Side-chain replacements in a minibinder against a bacterial DUF1579 protein

The site on this bacterial DUF1579 domain-containing protein poses a mixed chemical problem. Aromatic and other nonpolar side chains lie among loops rich in glycine and proline, so a binder has to cover greasy surface while also accommodating the polar backbone around it. All structures and effects described here are predictions, and none comes from a binding experiment.

The target sequence is MHDKMPVASAISINPTEPQIVEAEKLIANLCGRWQGVCRTWFEPGKLADESDITGTMAAVVGGQFLKHQYVGTIQGHPRSGEETWVFNAVTKRWQSAWIDSFHMNGAIMFSQGPALEDGCEVFGRYDVGPGVPPWGWKTVLRLHAPERLVIMALNVSPEGDEALAVETTYRRVAEVGNE

The starting binder, 65 residues long, is MFLELVRMFRSQPISKHPMKHVFEDNPDIAYELLEEVNEEGIEPETLEEIIDFLIDVLYDYQWQW

This is the structural model for those sequences.
Amino acid sequence: MHDKMPVASAISINPTEPQIVEAEKLIANLCGRWQGVCRTWFEPGKLADESDITGTMAAVVGGQFLKHQYVGTIQGHPRSGEETWVFNAVTKRWQSAWIDSFHMNGAIMFSQGPALEDGCEVFGRYDVGPGVPPWGWKTVLRLHAPERLVIMALNVSPEGDEALAVETTYRRVAEVGNE
Amino acid sequence: MFLELVRMFRSQPISKHPMKHVFEDNPDIAYELLEEVNEEGIEPETLEEIIDFLIDVLYDYQWQW
Repeated sequence: MHDKMPVASAISINPTEPQIVEAEKLIANLCGRWQGVCRTWFEPGKLADESDITGTMAAVVGGQFLKHQYVGTIQGHPRSGEETWVFNAVTKRWQSAWIDSFHMNGAIMFSQGPALEDGCEVFGRYDVGPGVPPWGWKTVLRLHAPERLVIMALNVSPEGDEALAVETTYRRVAEVGNE
Repeated sequence: MFLELVRMFRSQPISKHPMKHVFEDNPDIAYELLEEVNEEGIEPETLEEIIDFLIDVLYDYQWQW
């Protein structure tokens, strides 16, 4: 049994590919405006910030890419960021690129990984510094209901130990015109 | 040295744990940086105390970029 069915190719439509159909459905269902809370830990188990966040998700660049743009605060300072998501029809994996005014404010994090039921899980690595092996970053996106979205990011040590680092819990903004 | 470390810290997800390993694996960097940034201050007794201080300094400076 294949893992959860992901999305269509960037330049063509192939209606006989269930994974592509599922990914197109996920992108469509994610589109809209979102409002919620972002929780941040700088050390495992020690909550460092919990703040309001708003985001928009839109299909961009011909409709094949999902762009998540968000604004909020972190410990009272403005924070903003972007994630670009796509399902790669050749590899059958989701890909993401992440930039942020607080995290990754000097590099782009590329991640990739499988579809999940109503979501995806992607993994990227990042350089830390001299003498330290790359660490990992796991991002899990789950659309639990049409109006409820959770994006979790876990810091992953070189030994594979995972710790929740960022959790965004979104509710869809109800607007005139029903998006 | 200091600005290089700030840039390195900003090019990753902000977390204290991975950067502590940089100083633990390179204690000479920690001692040199302490001299550079410890204007009037702390007299730490252990490398662990130095590292905790330096991580907090790096964290605070990310807001200035």

Each variant is compared with the baseline, meaning the best design up to that point, which is initially the starting binder. Replacements are always in the binder.

The first variant carries D25E in helix 2, where the aspartate only grazes target G131 and V132. Predicted binding is stronger, and D25E enters the baseline. The glutamate rests against G131, probably because its extra methylene lets it reach that loop more comfortably.

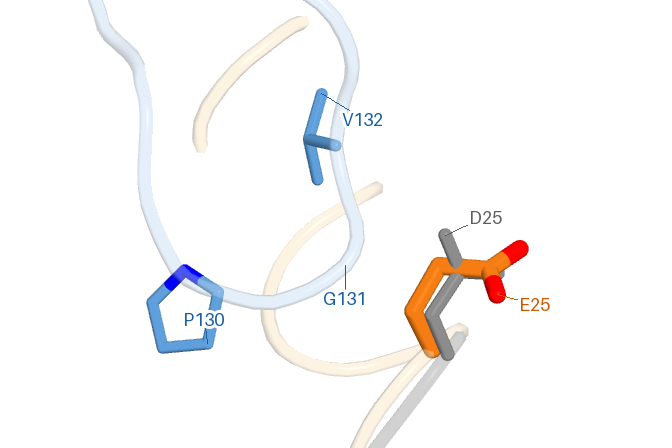
D25E beside target P130, G131 and V132, with the old side chain gray, the new one orange and target residues blue. Only one of the repeated predictions is pictured each time, with dashes for its possible hydrogen bonds; the text follows the consensus of the predictions, so the two can differ.

K16E changes a helix 2 lysine that lies against target F42, shares a backbone hydrogen bond with it, and forms a salt bridge with target E43. Predicted binding becomes far weaker, so the lysine stays. The variant cannot be placed reliably on the target, which leaves no new contacts to read, but repulsion between the new carboxylate and E43 is a likely cause.

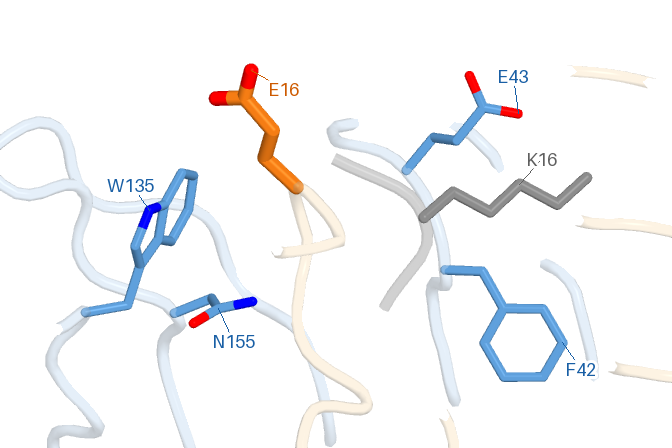
K16E, with the variant laid onto the earlier design's pose, near target F42, E43, W135 and N155.

V22Y and W63I come together. The helix 2 valine touches target V128, while the helix 4 tryptophan covers target I74, H77 and F102. The pair gives stronger predicted binding, and both are carried forward. Y22 lies along target G129 and V132. I63 contacts target F42, Q75 and F102, and its backbone hydrogen-bonds to H77. Among other shifts, binder H21 gains a hydrogen bond to target W135. More bulk at one position and less at the other may seat the binder better, though neither replacement can be credited alone.

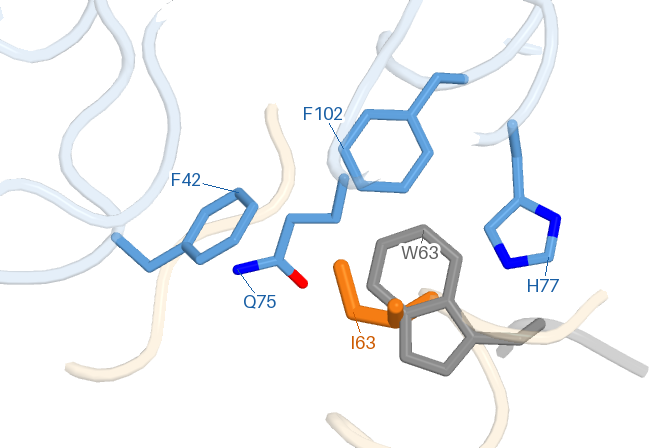
W63I, with the old binder laid onto the new pose, among target F42, Q75, H77 and F102.

The next variant combines H17N, E25A and Q62M. In the baseline, the histidine contacts target P44 and W135, the glutamate meets target G131 and V132, and the glutamine brushes target F102. Binding is predicted to be stronger, and all three join the baseline. N17 keeps W135, A25 keeps G131, and M62 remains marginal, while binder K16 gains packing against target F42 and E43. The smaller side chains may let helix 2 settle more closely, but their separate effects are unknown.

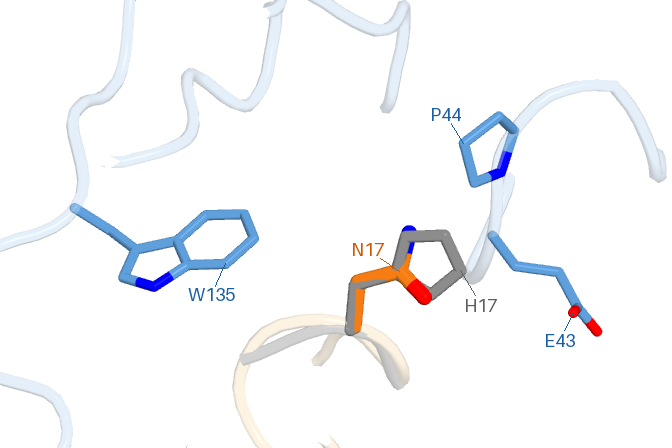
H17N near target E43, P44 and W135.

N17G removes the side chain that now leans on target W135. Predicted binding is about the same, and the baseline keeps N17. Glycine makes only glancing contact with target F42 and W135, while binder P18 picks up target Y126 and binder H21 picks up target P133. Either the asparagine contributes little or these neighbors make up for it.

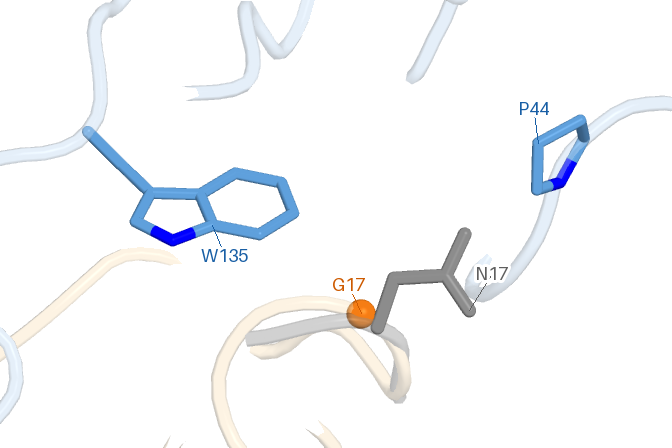
N17G beside target P44 and W135.

Q12M, K16L and H21N alter three polar contacts at once. The loop glutamine lies against target Y126 and V128 and hydrogen-bonds to the V128 backbone. The lysine pairs with target E43, and the histidine touches target V132, W135 and P158, with a hydrogen bond to W135. There is no appreciable change in predicted binding, and none is kept. M12 and L16 preserve the packing and the main-chain bonds to target M104 and F42, respectively, while N21 retains only V132. The lost side-chain hydrogen bonds and salt bridge therefore look dispensable, at least in this combination.

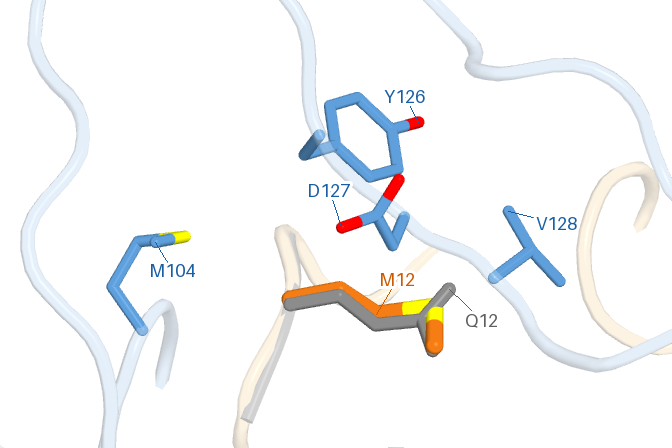
Q12M among target M104, Y126, D127 and V128.

Another set, K16Y, N17A and H21Q, replaces the lysine at target F42 and E43 and two residues that rest on target W135. Predicted binding holds about level, leaving the baseline as it is. Y16 keeps the lysine's packing and backbone bond, A17 still touches W135, and Q21 reproduces the hydrogen bond to it. Since position 16 again manages without a positive charge, the K16E penalty more plausibly comes from adding a negative one than from losing the salt bridge.

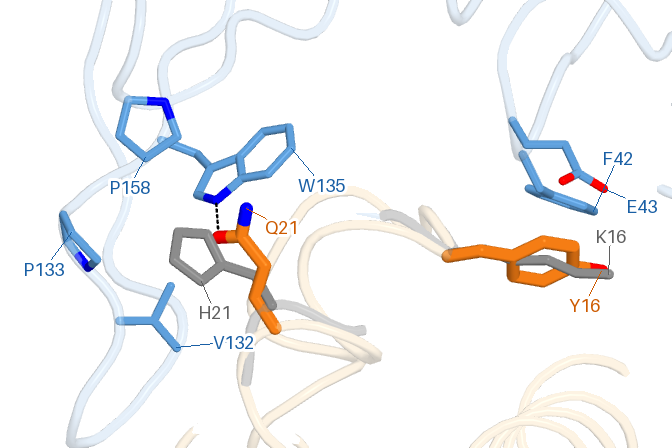
H21Q and K16Y with target F42, E43, V132, P133, W135 and P158.

P18F puts an aromatic ring in place of the helix 2 proline that sits against target V128 and W135. The result is far weaker predicted binding, and the proline is retained. The phenylalanine keeps both partners and adds target V132, but binder Q12 loses its packing and hydrogen bond at V128, bonding to the target D127 backbone instead. The ring seems to find room at the expense of the neighboring binder loop.

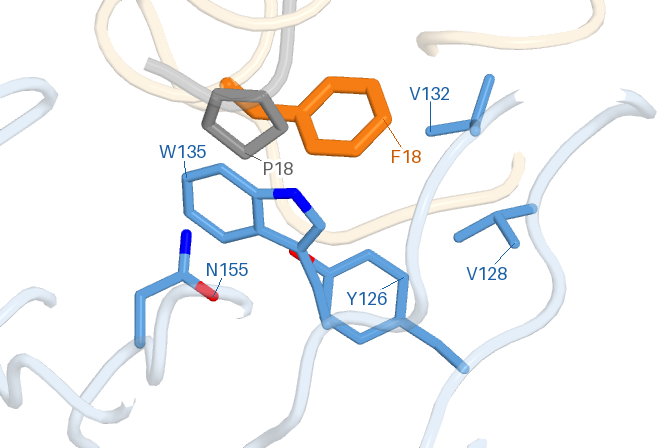
P18F among target Y126, V128, V132, W135 and N155.

In that loop, I14V shortens a side chain that contacts target F42, F102 and H103. This leaves predicted binding essentially unchanged, and I14 stays. Valine reaches the same three residues and keeps the backbone hydrogen bond to H103, so a smaller branched hydrophobe appears sufficient.

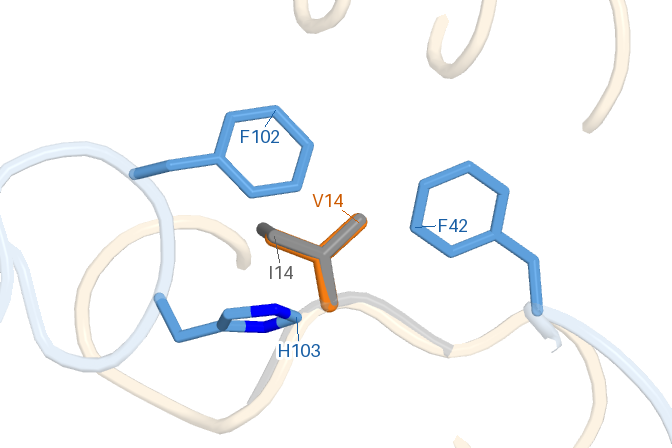
I14V against target F42, F102 and H103.

P13L and I14Q change that same isoleucine along with the preceding proline, which nestles among target M104, M109, Y126 and W137. Predicted binding is much weaker, and both are dropped. L13 now sits at target F102 and H103, while Q14 moves to Y126 and W137 and hydrogen-bonds to H103. The two positions have roughly traded places, which suggests a rearranged loop with a polar amide on the proline's nonpolar patch. Either replacement could be responsible.

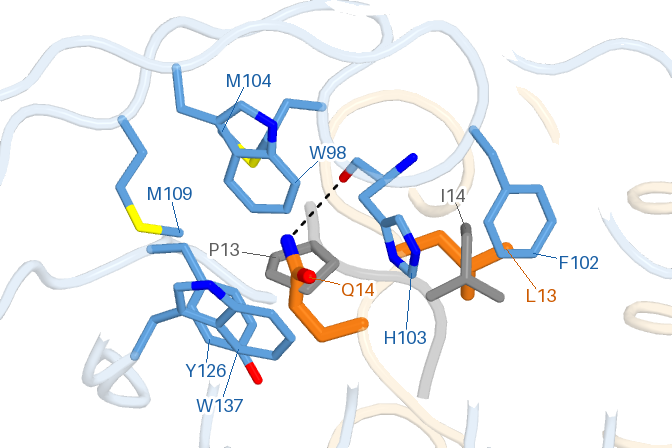
P13L and I14Q with target W98, F102, H103, M104, M109, Y126 and W137.

P18L tries a flexible aliphatic side chain where proline meets target V128 and W135. Binding is predicted to be far weaker, so the baseline stands. Leucine holds those contacts and adds target Y126, yet binder S15 loses its hydrogen bond to target N155, and binder K16 loses its hold on target E43. As with phenylalanine, extra bulk probably displaces the neighbors, and losing proline's backbone restraint may also matter.

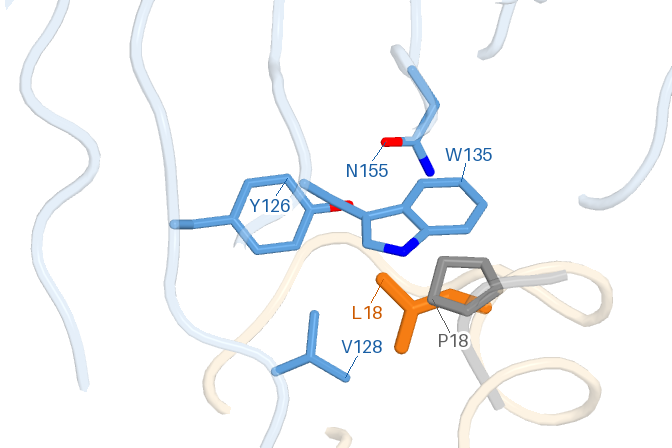
P18L beside target Y126, V128, W135 and N155.

M8S, S11T and K16I follow. In helix 1, the methionine skims target V128, G129 and P130 and the serine touches target G106, while the helix 2 lysine lies at target F42 and E43. Predicted binding hardly moves, and the set is not adopted. S8 grazes V128, T11 shifts to target A107, and I16 keeps the lysine's packing and backbone bond. These helix 1 side chains appear peripheral, and position 16 accepts another neutral residue.

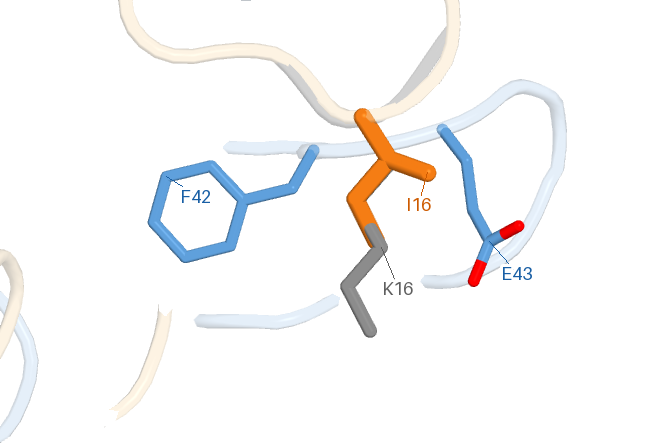
K16I next to target F42 and E43.

I14P and P18V exchange the isoleucine at target F42, F102 and H103 and the proline at target V128 and W135. Together they make predicted binding weaker, and neither is kept. Both new side chains retain those partners, but the backbone hydrogen bonds from binder position 14 to target H103 and from binder Q12 to target M104 disappear. Proline has no amide hydrogen and restricts the chain, which could explain this, although P18V may share the blame.

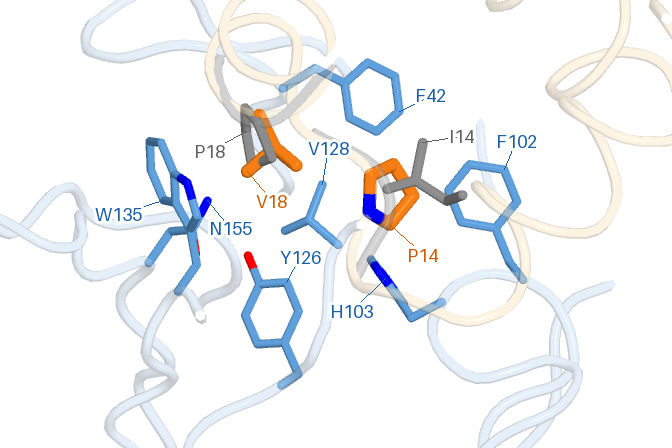
I14P and P18V with target F42, F102, H103, Y126, V128, W135 and N155.

Q12N, S15L and M62A involve the glutamine at target Y126 and V128, a loop serine that hydrogen-bonds to target N155 and the F42 backbone, and the methionine at the edge of target F102. Predicted binding is comparable to that of the baseline, which is retained. N12 keeps the main-chain bond to target M104 and reaches the D127 backbone. L15 packs against target F42, W137, N155 and A165, so nonpolar contact may compensate for the serine's hydrogen bonds.

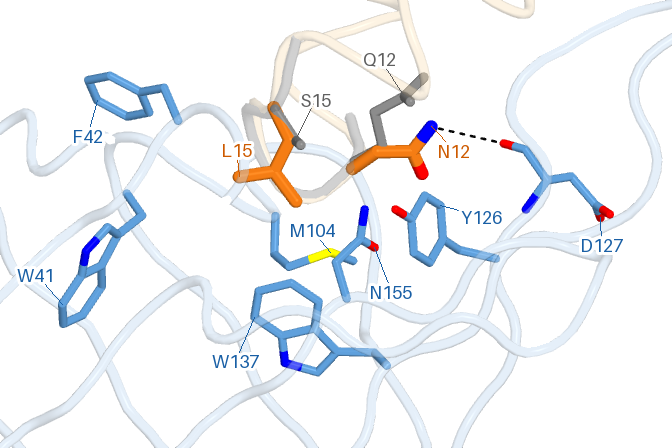
Q12N and S15L with target W41, F42, M104, Y126, D127, W137 and N155.

P18L is next paired with Q64R. The proline rests on target V128 and W135, and the helix 4 glutamine only just reaches target H77. Predicted binding comes out far weaker, and both are set aside. R64 remains marginal, while L18 adds target Y126, with the same losses at target N155 and E43 as before. P18L alone carries a similar penalty, making it the likely cause.

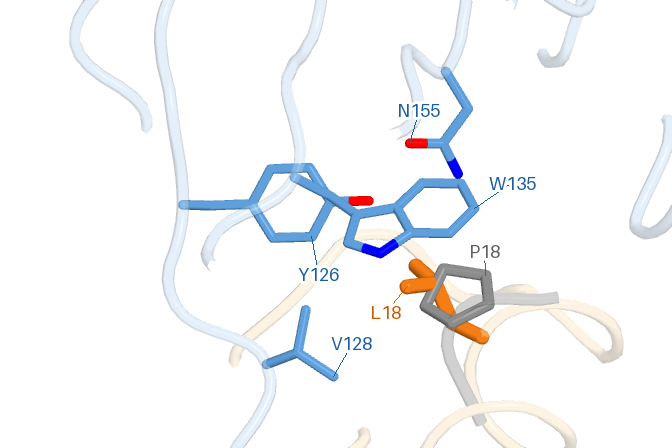
P18L in this pairing, near target Y126, V128, W135 and N155.

Y59I replaces a helix 4 tyrosine that lies on target F42 and hydrogen-bonds to target Q75. Predicted binding is stronger, and the replacement is kept. Isoleucine holds F42 without the Q75 bond. Binder I63 trades its hydrogen bond to target H77 for packing, and binder H21 moves from target P158 to P133. A compact hydrophobe may fit better here, but the contacts do not clearly explain the gain.

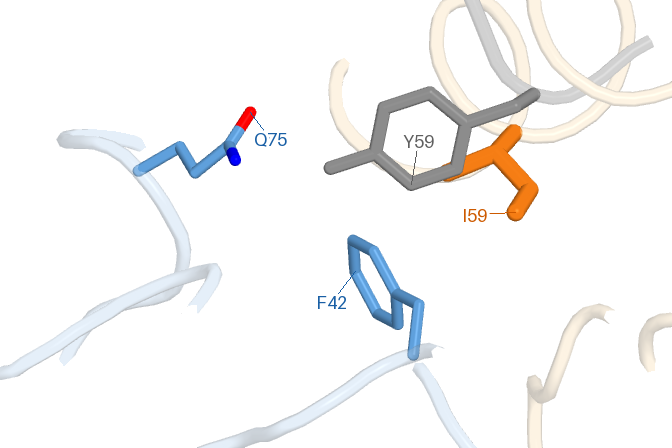
Y59I beside target F42 and Q75.

That variant is the best overall. It differs from the start by H17N, V22Y, D25A, Y59I, Q62M and W63I, has a confidently modelled interface, and is predicted to bind far more strongly.

Its sequence is MFLELVRMFRSQPISKNPMKHYFEANPDIAYELLEEVNEEGIEPETLEEIIDFLIDVLIDYMIQW

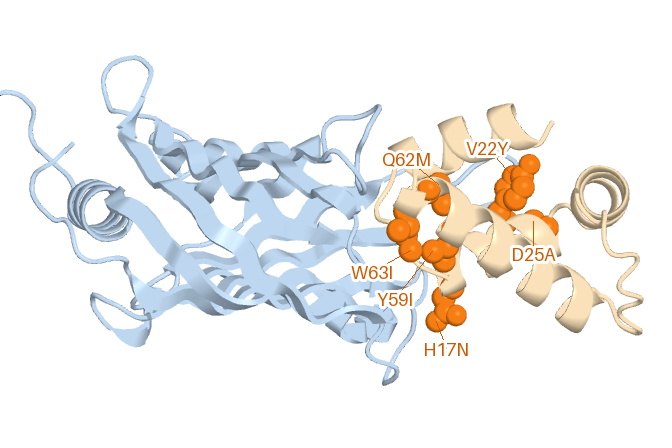
The final complex, with the target pale blue, the binder pale orange and side chains that differ from the start as orange spheres.

The predictions favor an interface built around binder residues 12 to 18, with backbone hydrogen bonds to target M104, H103 and F42. They favor proline at 13 against target M104, M109, Y126 and W137, isoleucine or valine at 14, and proline at 18 against target V128 and W135. Position 16 takes lysine or, in the combinations tried, a neutral hydrophobic or aromatic residue, and positions 12, 15, 17 and 21 allow some variety. Around this core they favor isoleucine at 59 on target F42 and, on evidence from grouped replacements, isoleucine at 63, with tyrosine at 22 and alanine at 25 along the target's G129 to V132 loop. They disfavor a negative charge at 16, bulk at 18, and changes at 13 and 14 that disturb the path of the binder loop.